Fitting a minibinder to a GLPGLI family protein

This site mixes basic side chains, nonpolar patches and exposed backbone across strands, loops and helices. A binder must cover the nonpolar parts without leaving nearby polar groups buried and unpaired. The target is a GLPGLI family protein from unclassified Bacteroidota, possibly a single domain of it.

Target sequence: MKQKLLYIFFFAVSNLFSQVDSVNLIKYSTDYRFKDGIFLTFEYVKSNSPIPKTNIQFITESDDIDYYTKLFNQKKITYTDNGKTVEISSENVWGFSKNGTLYIQWNNELFRIPYIGSISHFIANVTLYRDRFQDPFMYDPYFSSFPQPSYSSKETRQFLLDFSSGQIIEYNVQNVSAILMRDTELFDEYNLLKKRKKRQLMFLYIRRFNERNPLYFPKN

Starting binder, 63 residues: MSKKEVAEEIIEEFFEKNPDDSIDSEDFNELFKEFQKKYKGNSKDLEDDKDLFFEAVYDYMLR

Predicted complex (target, then binder):
């Protein structure tokens, strides 16, 4: 079962026609703080322009330590946009920032993203739901006409967030190597490593990639 | 020993043997199982315990 992974793909709505004035950019560093609020889509994250609590209609106190957990547990979120009340399904919101720290909603769960860069990294305790007919080794053709119950398990997985696309990518040697193709010097170094070393040094090479290919945000 | 001190000890031992290593999902599960055996606290807070352990891992990976 360890080789069968539930691939979770976010459909990031990216405004590729947005242009950012290059003289008004700030390089990301650990001193950078995301603004407090919810990010409707990844575009809001890339511009650090969330919907603030003051625009959200919610009965929970804004200083409640569990404010966002409670907000995302609602089926719908209501907010004010230019004087108009808008209602959206909470499961469609990308995530939030609290105390300068970014959180992503994924598979209807909220995860902190502790490491931010052009290739960001996070660890998630994900719930995997399995249908027996989606797994041919668990599917029994002799009993296929019988009802088959769904089952779930919690598994710890590691993921990368590619800030250029908003894609969530599973953290493994193959995907790290593919990312490093954007930086041929790092790719050539990494590609020469033996298989065991490639696995051992994945995070080091992600850090080196981010140092050489830094993330930038608008100066808002 | 506190929860945090037990977690830090396990992770420090791992990185002593593997100074530049990454912890993949299988490594994490094995180390977390060791943490649960050494820490004799209430298992009802499993997700909180995992979050604490994640933070300890990041403290080392980002050093």
């Amino acid at each position: 079962m360890k080789q069968k992974l539930l691939y979770i793909f976010f459909f990031a709505v990216s405004n590729l026609f947005s242009q950012v004035d290059s003289v008004n950019l700030i390089k990301y560093s650990t001193d950078y703080r995301f603004k407090d609020g919810i990010f409707l889509t990844f575009e809001y994250v890339k511009s650090n322009s969330p919907i603030p609590k003051t625009n959200i209609q919610f009965i929970t106190e804004s200083d409640d330590i569990d404010y966002y957990t409670k907000l995302f547990n609602q089926k719908k979120i209501t907010y004010t946009d230019n004087g108009k009340t808008v209602e959206i399904s909470s499961e469609n919101v990308w995530g939030f920032s609290k105390n300068g720290t970014l959180y992503i909603q994924w598979n209807n769960e909220l995860f902190r993203i502790p490491y931010i860069g052009s290739i960001s990294h996070f660890i998630a305790n994900v719930t995997l739901y399995r249908d027996r007919f989606q797994d041919p080794f668990m599917y029994d053709p002799y009993f296929s006409s019988f009802p088959q119950p769904s089952y779930s398990s919690k598994e710890t997985r590691q993921f990368l967030l590619d800030f250029s696309s908003g894609q969530i990518i599973e953290y493994n040697v193959q995907n790290v190597s593919a990312i490093l193709m954007r930086d041929t010097e790092l790719f050539d170094e990494y590609n020469l490593l033996k298989k065991r070393k490639k696995r051992q040094l994945m995070f080091l090479y992600i850090r080196r990639f981010n140092e050489r290919n830094p993330l930038y945000f608008p100066k808002n | 020993m506190s929860k945090k001190e037990v977690a830090e000890e396990i992770i420090e031992e791992f990185f002593e043997k593997n100074p530049d290593d990454s912890i993949d999902s299988e490594d994490f599960n094995e180390l977390f199982k060791e943490f649960q055996k050494k820490y004799k606290g209430n298992s009802k807070d499993l997700e909180d315990d995992k979050d604490l352990f994640f933070e300890a891992v990041y403290d080392y990976m980002l050093r």

All structures and binding effects here are computed estimates, untested by experiment.

At the start, the binder's loop around Ser22 meets the target's Gln158 and Gln200, while its third helix lies across the target's Ile123 and Phe203. Each trial modifies the baseline, meaning the best design so far.

The V57N variant, changed in the third helix, is predicted to bind more weakly than the baseline. The binder's Val57 only grazes the target's Ile123, and the asparagine version yields no reliable pose to inspect. A polar amide may suit this nonpolar neighborhood poorly, but that is a guess. Valine stays.

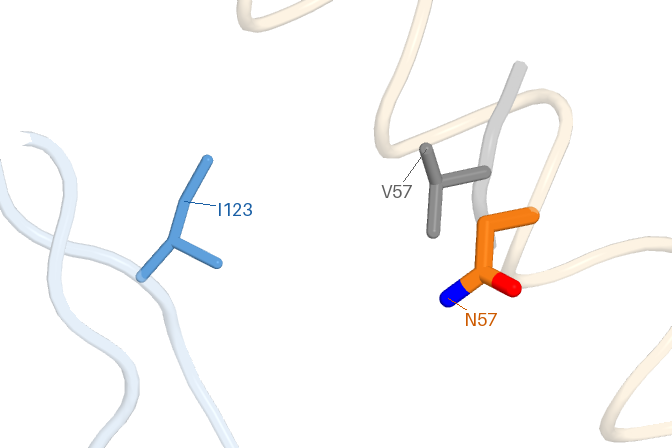
V57N beside the target's Ile123, with the old side chain gray, the new one orange and target residues blue. Here and below, any dashes link polar atoms that lie close in one sampled model; the text follows the consensus of the predictions, so the two can differ.

As for F54V, in the same helix, the binder is predicted to end up binding far better. Its Phe54 rests against the target's Ile123 and Thr156, whereas valine keeps only Ile123. Since less contact gives a better result, the ring may be too bulky to let the helix settle against the strands. F54V enters the baseline.

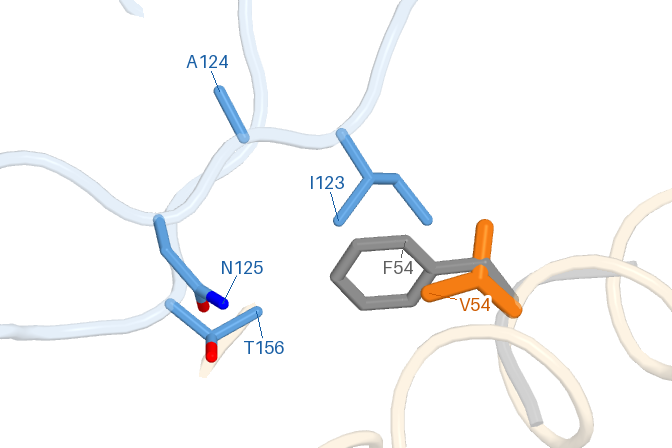
F54V with the target's Ile123, Ala124, Asn125 and Thr156.

Together, D20L in the loop and S25Y in the second helix seem to diminish predicted affinity sharply. Both original residues make only glancing contact. Leucine now leans on the target's Gln200, and tyrosine on its Thr156 and Arg157, but the binder's Ser22 loses its hydrogen bonds to the Gln200 backbone. The added bulk may displace the loop, though neither swap can be blamed individually. Both are dropped.

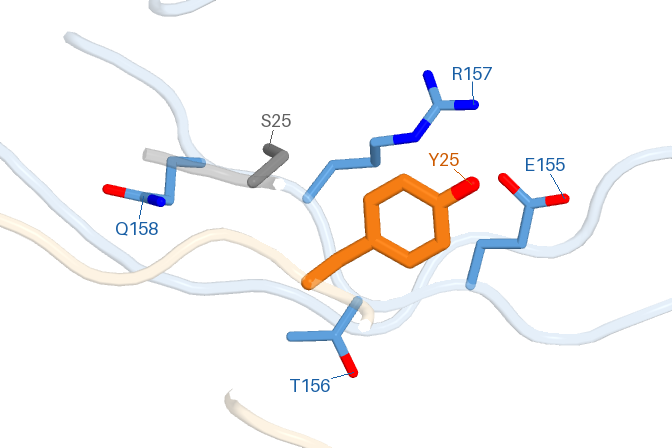
S25Y with the target's Glu155, Thr156, Arg157 and Gln158.

The S25N variant is expected to show stronger binding than the baseline. Where serine merely brushes the target's strand, asparagine lies against Arg157 and hydrogen-bonds to both the backbone and side chain of Gln158. A compact amide can donate and accept hydrogen bonds, which probably suits this polar stretch. S25N joins F54V in the baseline.

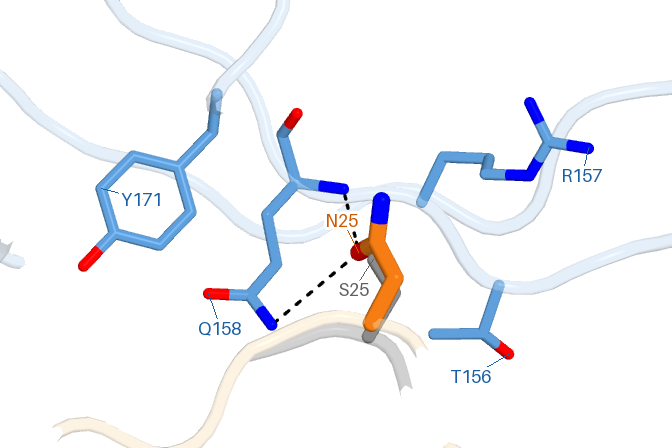
S25N with the target's Thr156, Arg157, Gln158 and Tyr171.

With S22G, the modeled binder ends up binding worse. The hydroxyl of its Ser22 reaches backbone groups of the target's Gln200, Met202 and Phe203, while glycine retains only the backbone-to-backbone bond with Gln200. The cost could come from the missing hydroxyl or from glycine making the loop more flexible. Serine is kept.

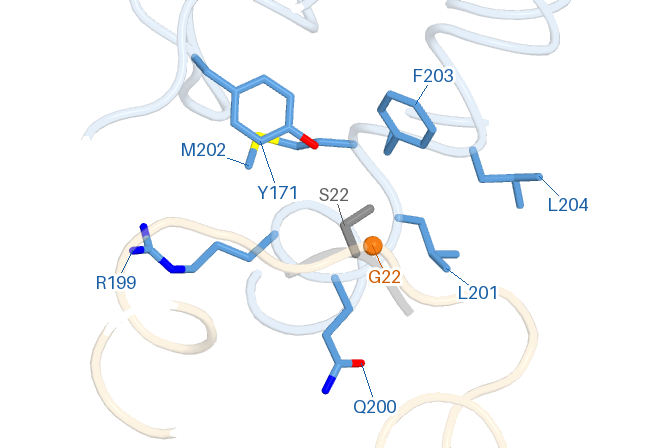
S22G with the target's Tyr171 and the stretch from Arg199 to Leu204.

K50L, in the third helix, appears to lower computed affinity. The binder's Lys50 lies along the target's Asn125 and hydrogen-bonds to Thr156 and the backbone of Lys154. Leucine preserves the contact with Asn125 but has no polar tip, and the binder's Asp51 also loses its bond to Asn125. The lysine's reach and amino group likely both matter, and it stays.

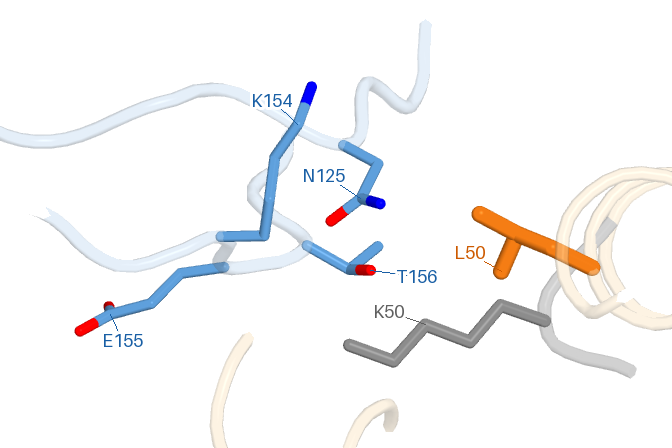
K50L with the target's Asn125, Lys154, Glu155 and Thr156.

The L46E variant is predicted to bind on par with the baseline. Neither leucine nor glutamate at this third-helix position makes lasting contact with the target, which may explain the indifference. Elsewhere, the binder's Tyr58 loses contact with the target's Phe122 at no evident cost. The swap is not adopted.

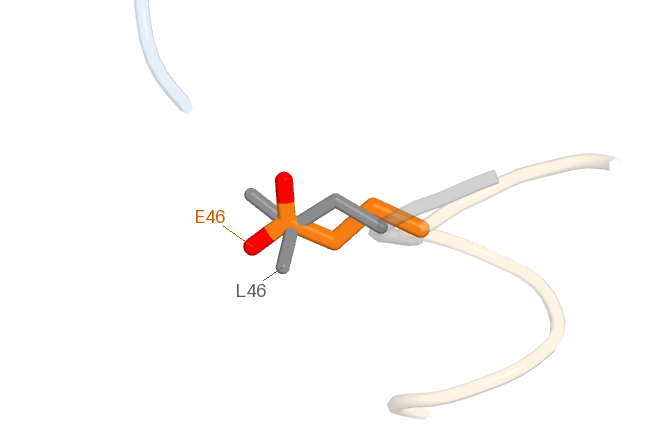
L46E, with no target residue close enough to be drawn.

As for F32Y in the second helix combined with M61L in the third, the binder is predicted to bind worse. Position 32 stays clear of the target either way. Leucine, like methionine, sits against the target's Phe203 and keeps a backbone hydrogen bond to Arg207. Small shifts occur elsewhere, but the contacts do not explain the decline or show which swap causes it. Neither is kept.

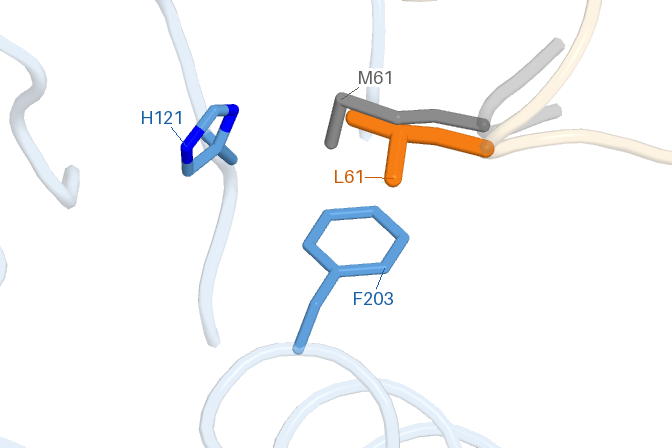
M61L with the target's His121 and Phe203.

E47R seems to leave predicted affinity intact. The binder's Glu47, in the third helix, forms a salt bridge with the target's Lys154, while arginine finds no steady partner. The binder's Lys50 and Asp51 also let go of the target's Asn125. Water competes well for exposed charges, so the bridge may be worth little. The baseline keeps glutamate.

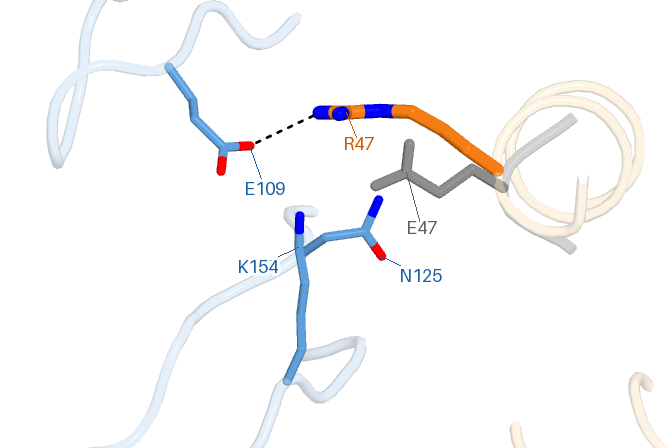
E47R with the target's Glu109, Asn125 and Lys154.

The D20S variant is expected to bind more weakly than the baseline. Serine touches the target's Gln200 and bonds to its backbone, where aspartate only skims the surface. However, the binder's Ser22 and Asp24 lose their backbone hydrogen bonds to the target's Gln200 and Gln158, respectively. The new contact apparently comes at the price of the loop's alignment, so aspartate remains.

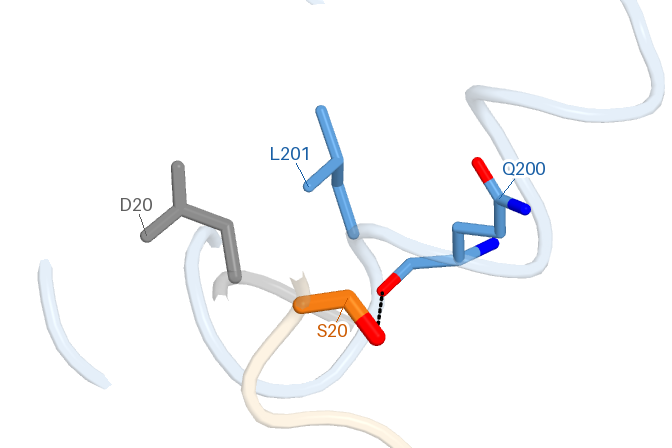
D20S with the target's Gln200 and Leu201.

With D21L, the modeled binder ends up binding far worse. Its Asp21 rests on the target's Gln200, but leucine makes only fleeting contact there, and the whole pose shifts. The binder's Asp24 loses its hold on the target's Gln158 and Arg199, while binder residues Lys4, Ala7 and Glu8 move onto the strands. Aspartate may help orient the loop near this basic region, and it is retained.

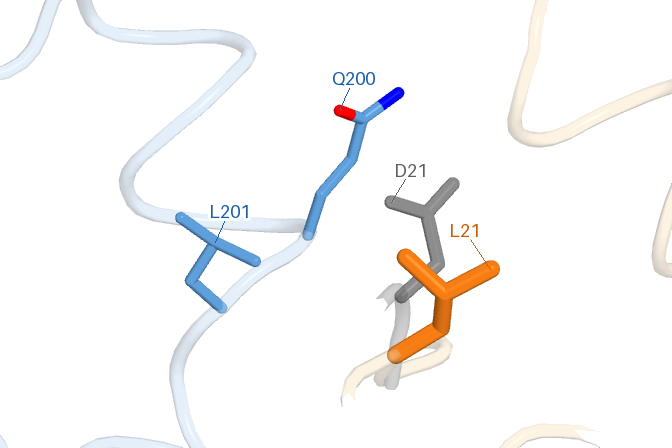
D21L with the target's Gln200 and Leu201.

D20E in the loop, paired with F28V in the second helix, appears to reduce computed affinity greatly. Glutamate gains a salt bridge with the target's Lys197, and valine touches Gln158 as well as the Thr156 that phenylalanine covers. Yet the binder's Asp24 again parts from the target's Gln158 and Arg199. That loss plausibly outweighs the gains, although the two swaps cannot be separated. Both are discarded.

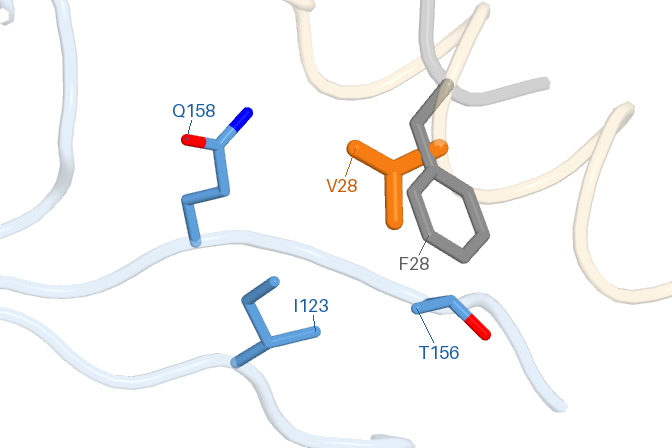
F28V with the target's Ile123, Thr156 and Gln158.

The D21Y variant is predicted to show weaker binding than the baseline. Tyrosine keeps the contact with the target's Gln200 and adds Leu201, but farther away the binder's Tyr58 loses a hydrogen bond to the Phe122 backbone, and contacts with Asn125 lapse. As with leucine, a larger, uncharged residue seems a poor substitute for Asp21, which stays.

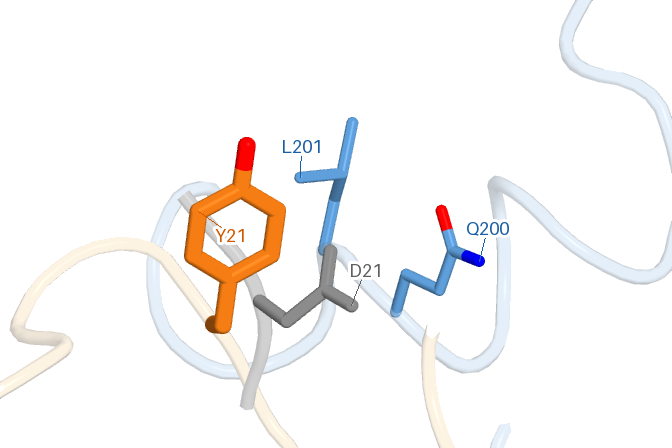
D21Y with the target's Gln200 and Leu201.

As for D51G, in the third helix, the binder is predicted to bind about as well as before. Glycine gives up the aspartate's hydrogen bond to the target's Asn125, and the binder's Lys50 slips off that residue too. This echoes E47R and suggests that Asn125 contributes little. The baseline is unchanged.

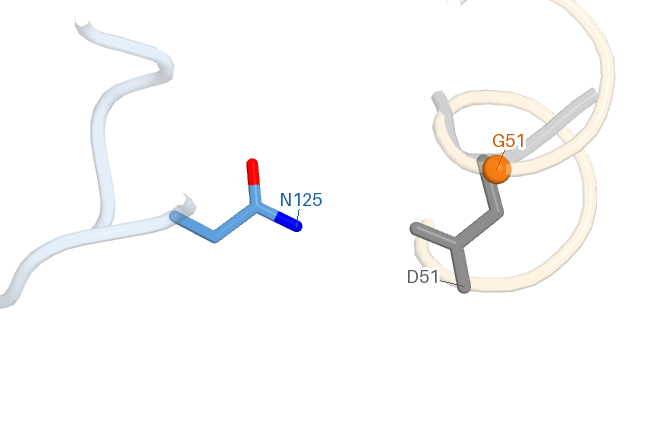
D51G with the target's Asn125.

I23P in the loop, together with Y60E in the third helix, seems to enhance predicted affinity. Proline keeps the backbone hydrogen bond that isoleucine makes to the target's Gln158, and position 60 has no stable target contact before or after. The binder's Ser22 even loses its side-chain bonds to the target's backbone, so the contacts do not explain the gain. Proline may stiffen the loop, or glutamate may complement the site's positive charge, but neither is tested alone. Both enter the baseline.

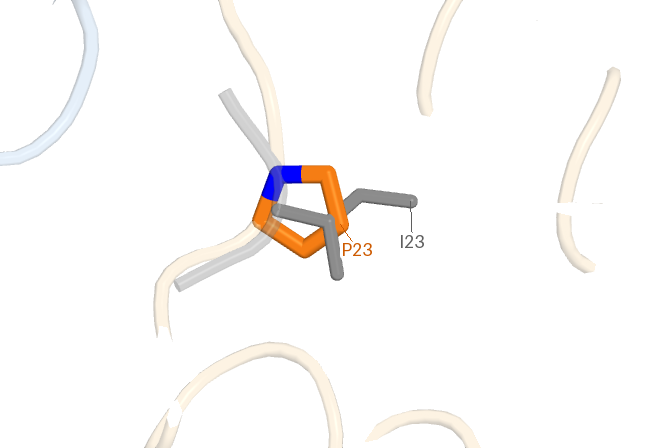
I23P, with no target residue close enough to be drawn.

The best design overall carries I23P, S25N, F54V and Y60E. Its modeled interface is confident, and it is predicted to bind far better than the start.

Final binder: MSKKEVAEEIIEEFFEKNPDDSPDNEDFNELFKEFQKKYKGNSKDLEDDKDLFVEAVYDEMLR

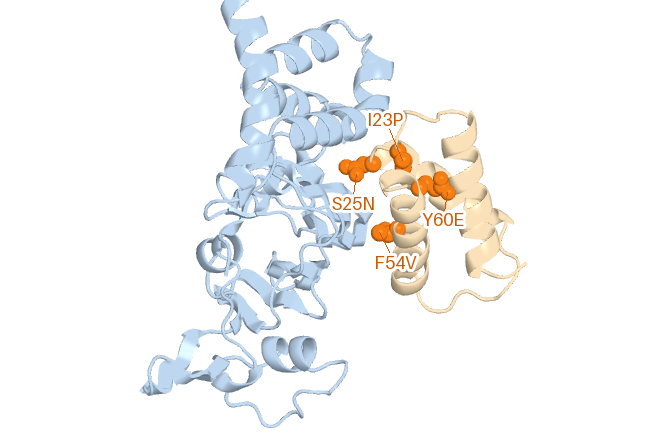
The final complex, with the target pale blue, the binder pale orange and side chains that differ from the start as orange spheres.

For this target, the predictions favor a compact, acidic binder loop with its backbone bonded to the target's Gln158 and Gln200. That means aspartate at binder positions 20 and 21, serine over glycine at 22, Asp24 paired with the target's Arg199, and a small amide at 25 facing Gln158. Proline at 23 and glutamate at 60 are favored as a pair.

Along the binder's third helix, they favor lysine at 50, a small nonpolar residue at 54 against the target's Ile123, and valine over asparagine at 57. The binder's Tyr58 spans the target's Pro114, His121 and Ile123, its Met61 and Leu62 cover Phe203, and its Glu55 pairs with Arg112, though none of these four is varied alone. Binder positions 46, 47 and 51 tolerate the swaps tried. The predictions disfavor an aromatic ring at 54, large uncharged residues at 21, and new contacts gained by pulling the loop away from the target's Gln158, Arg199 or Gln200.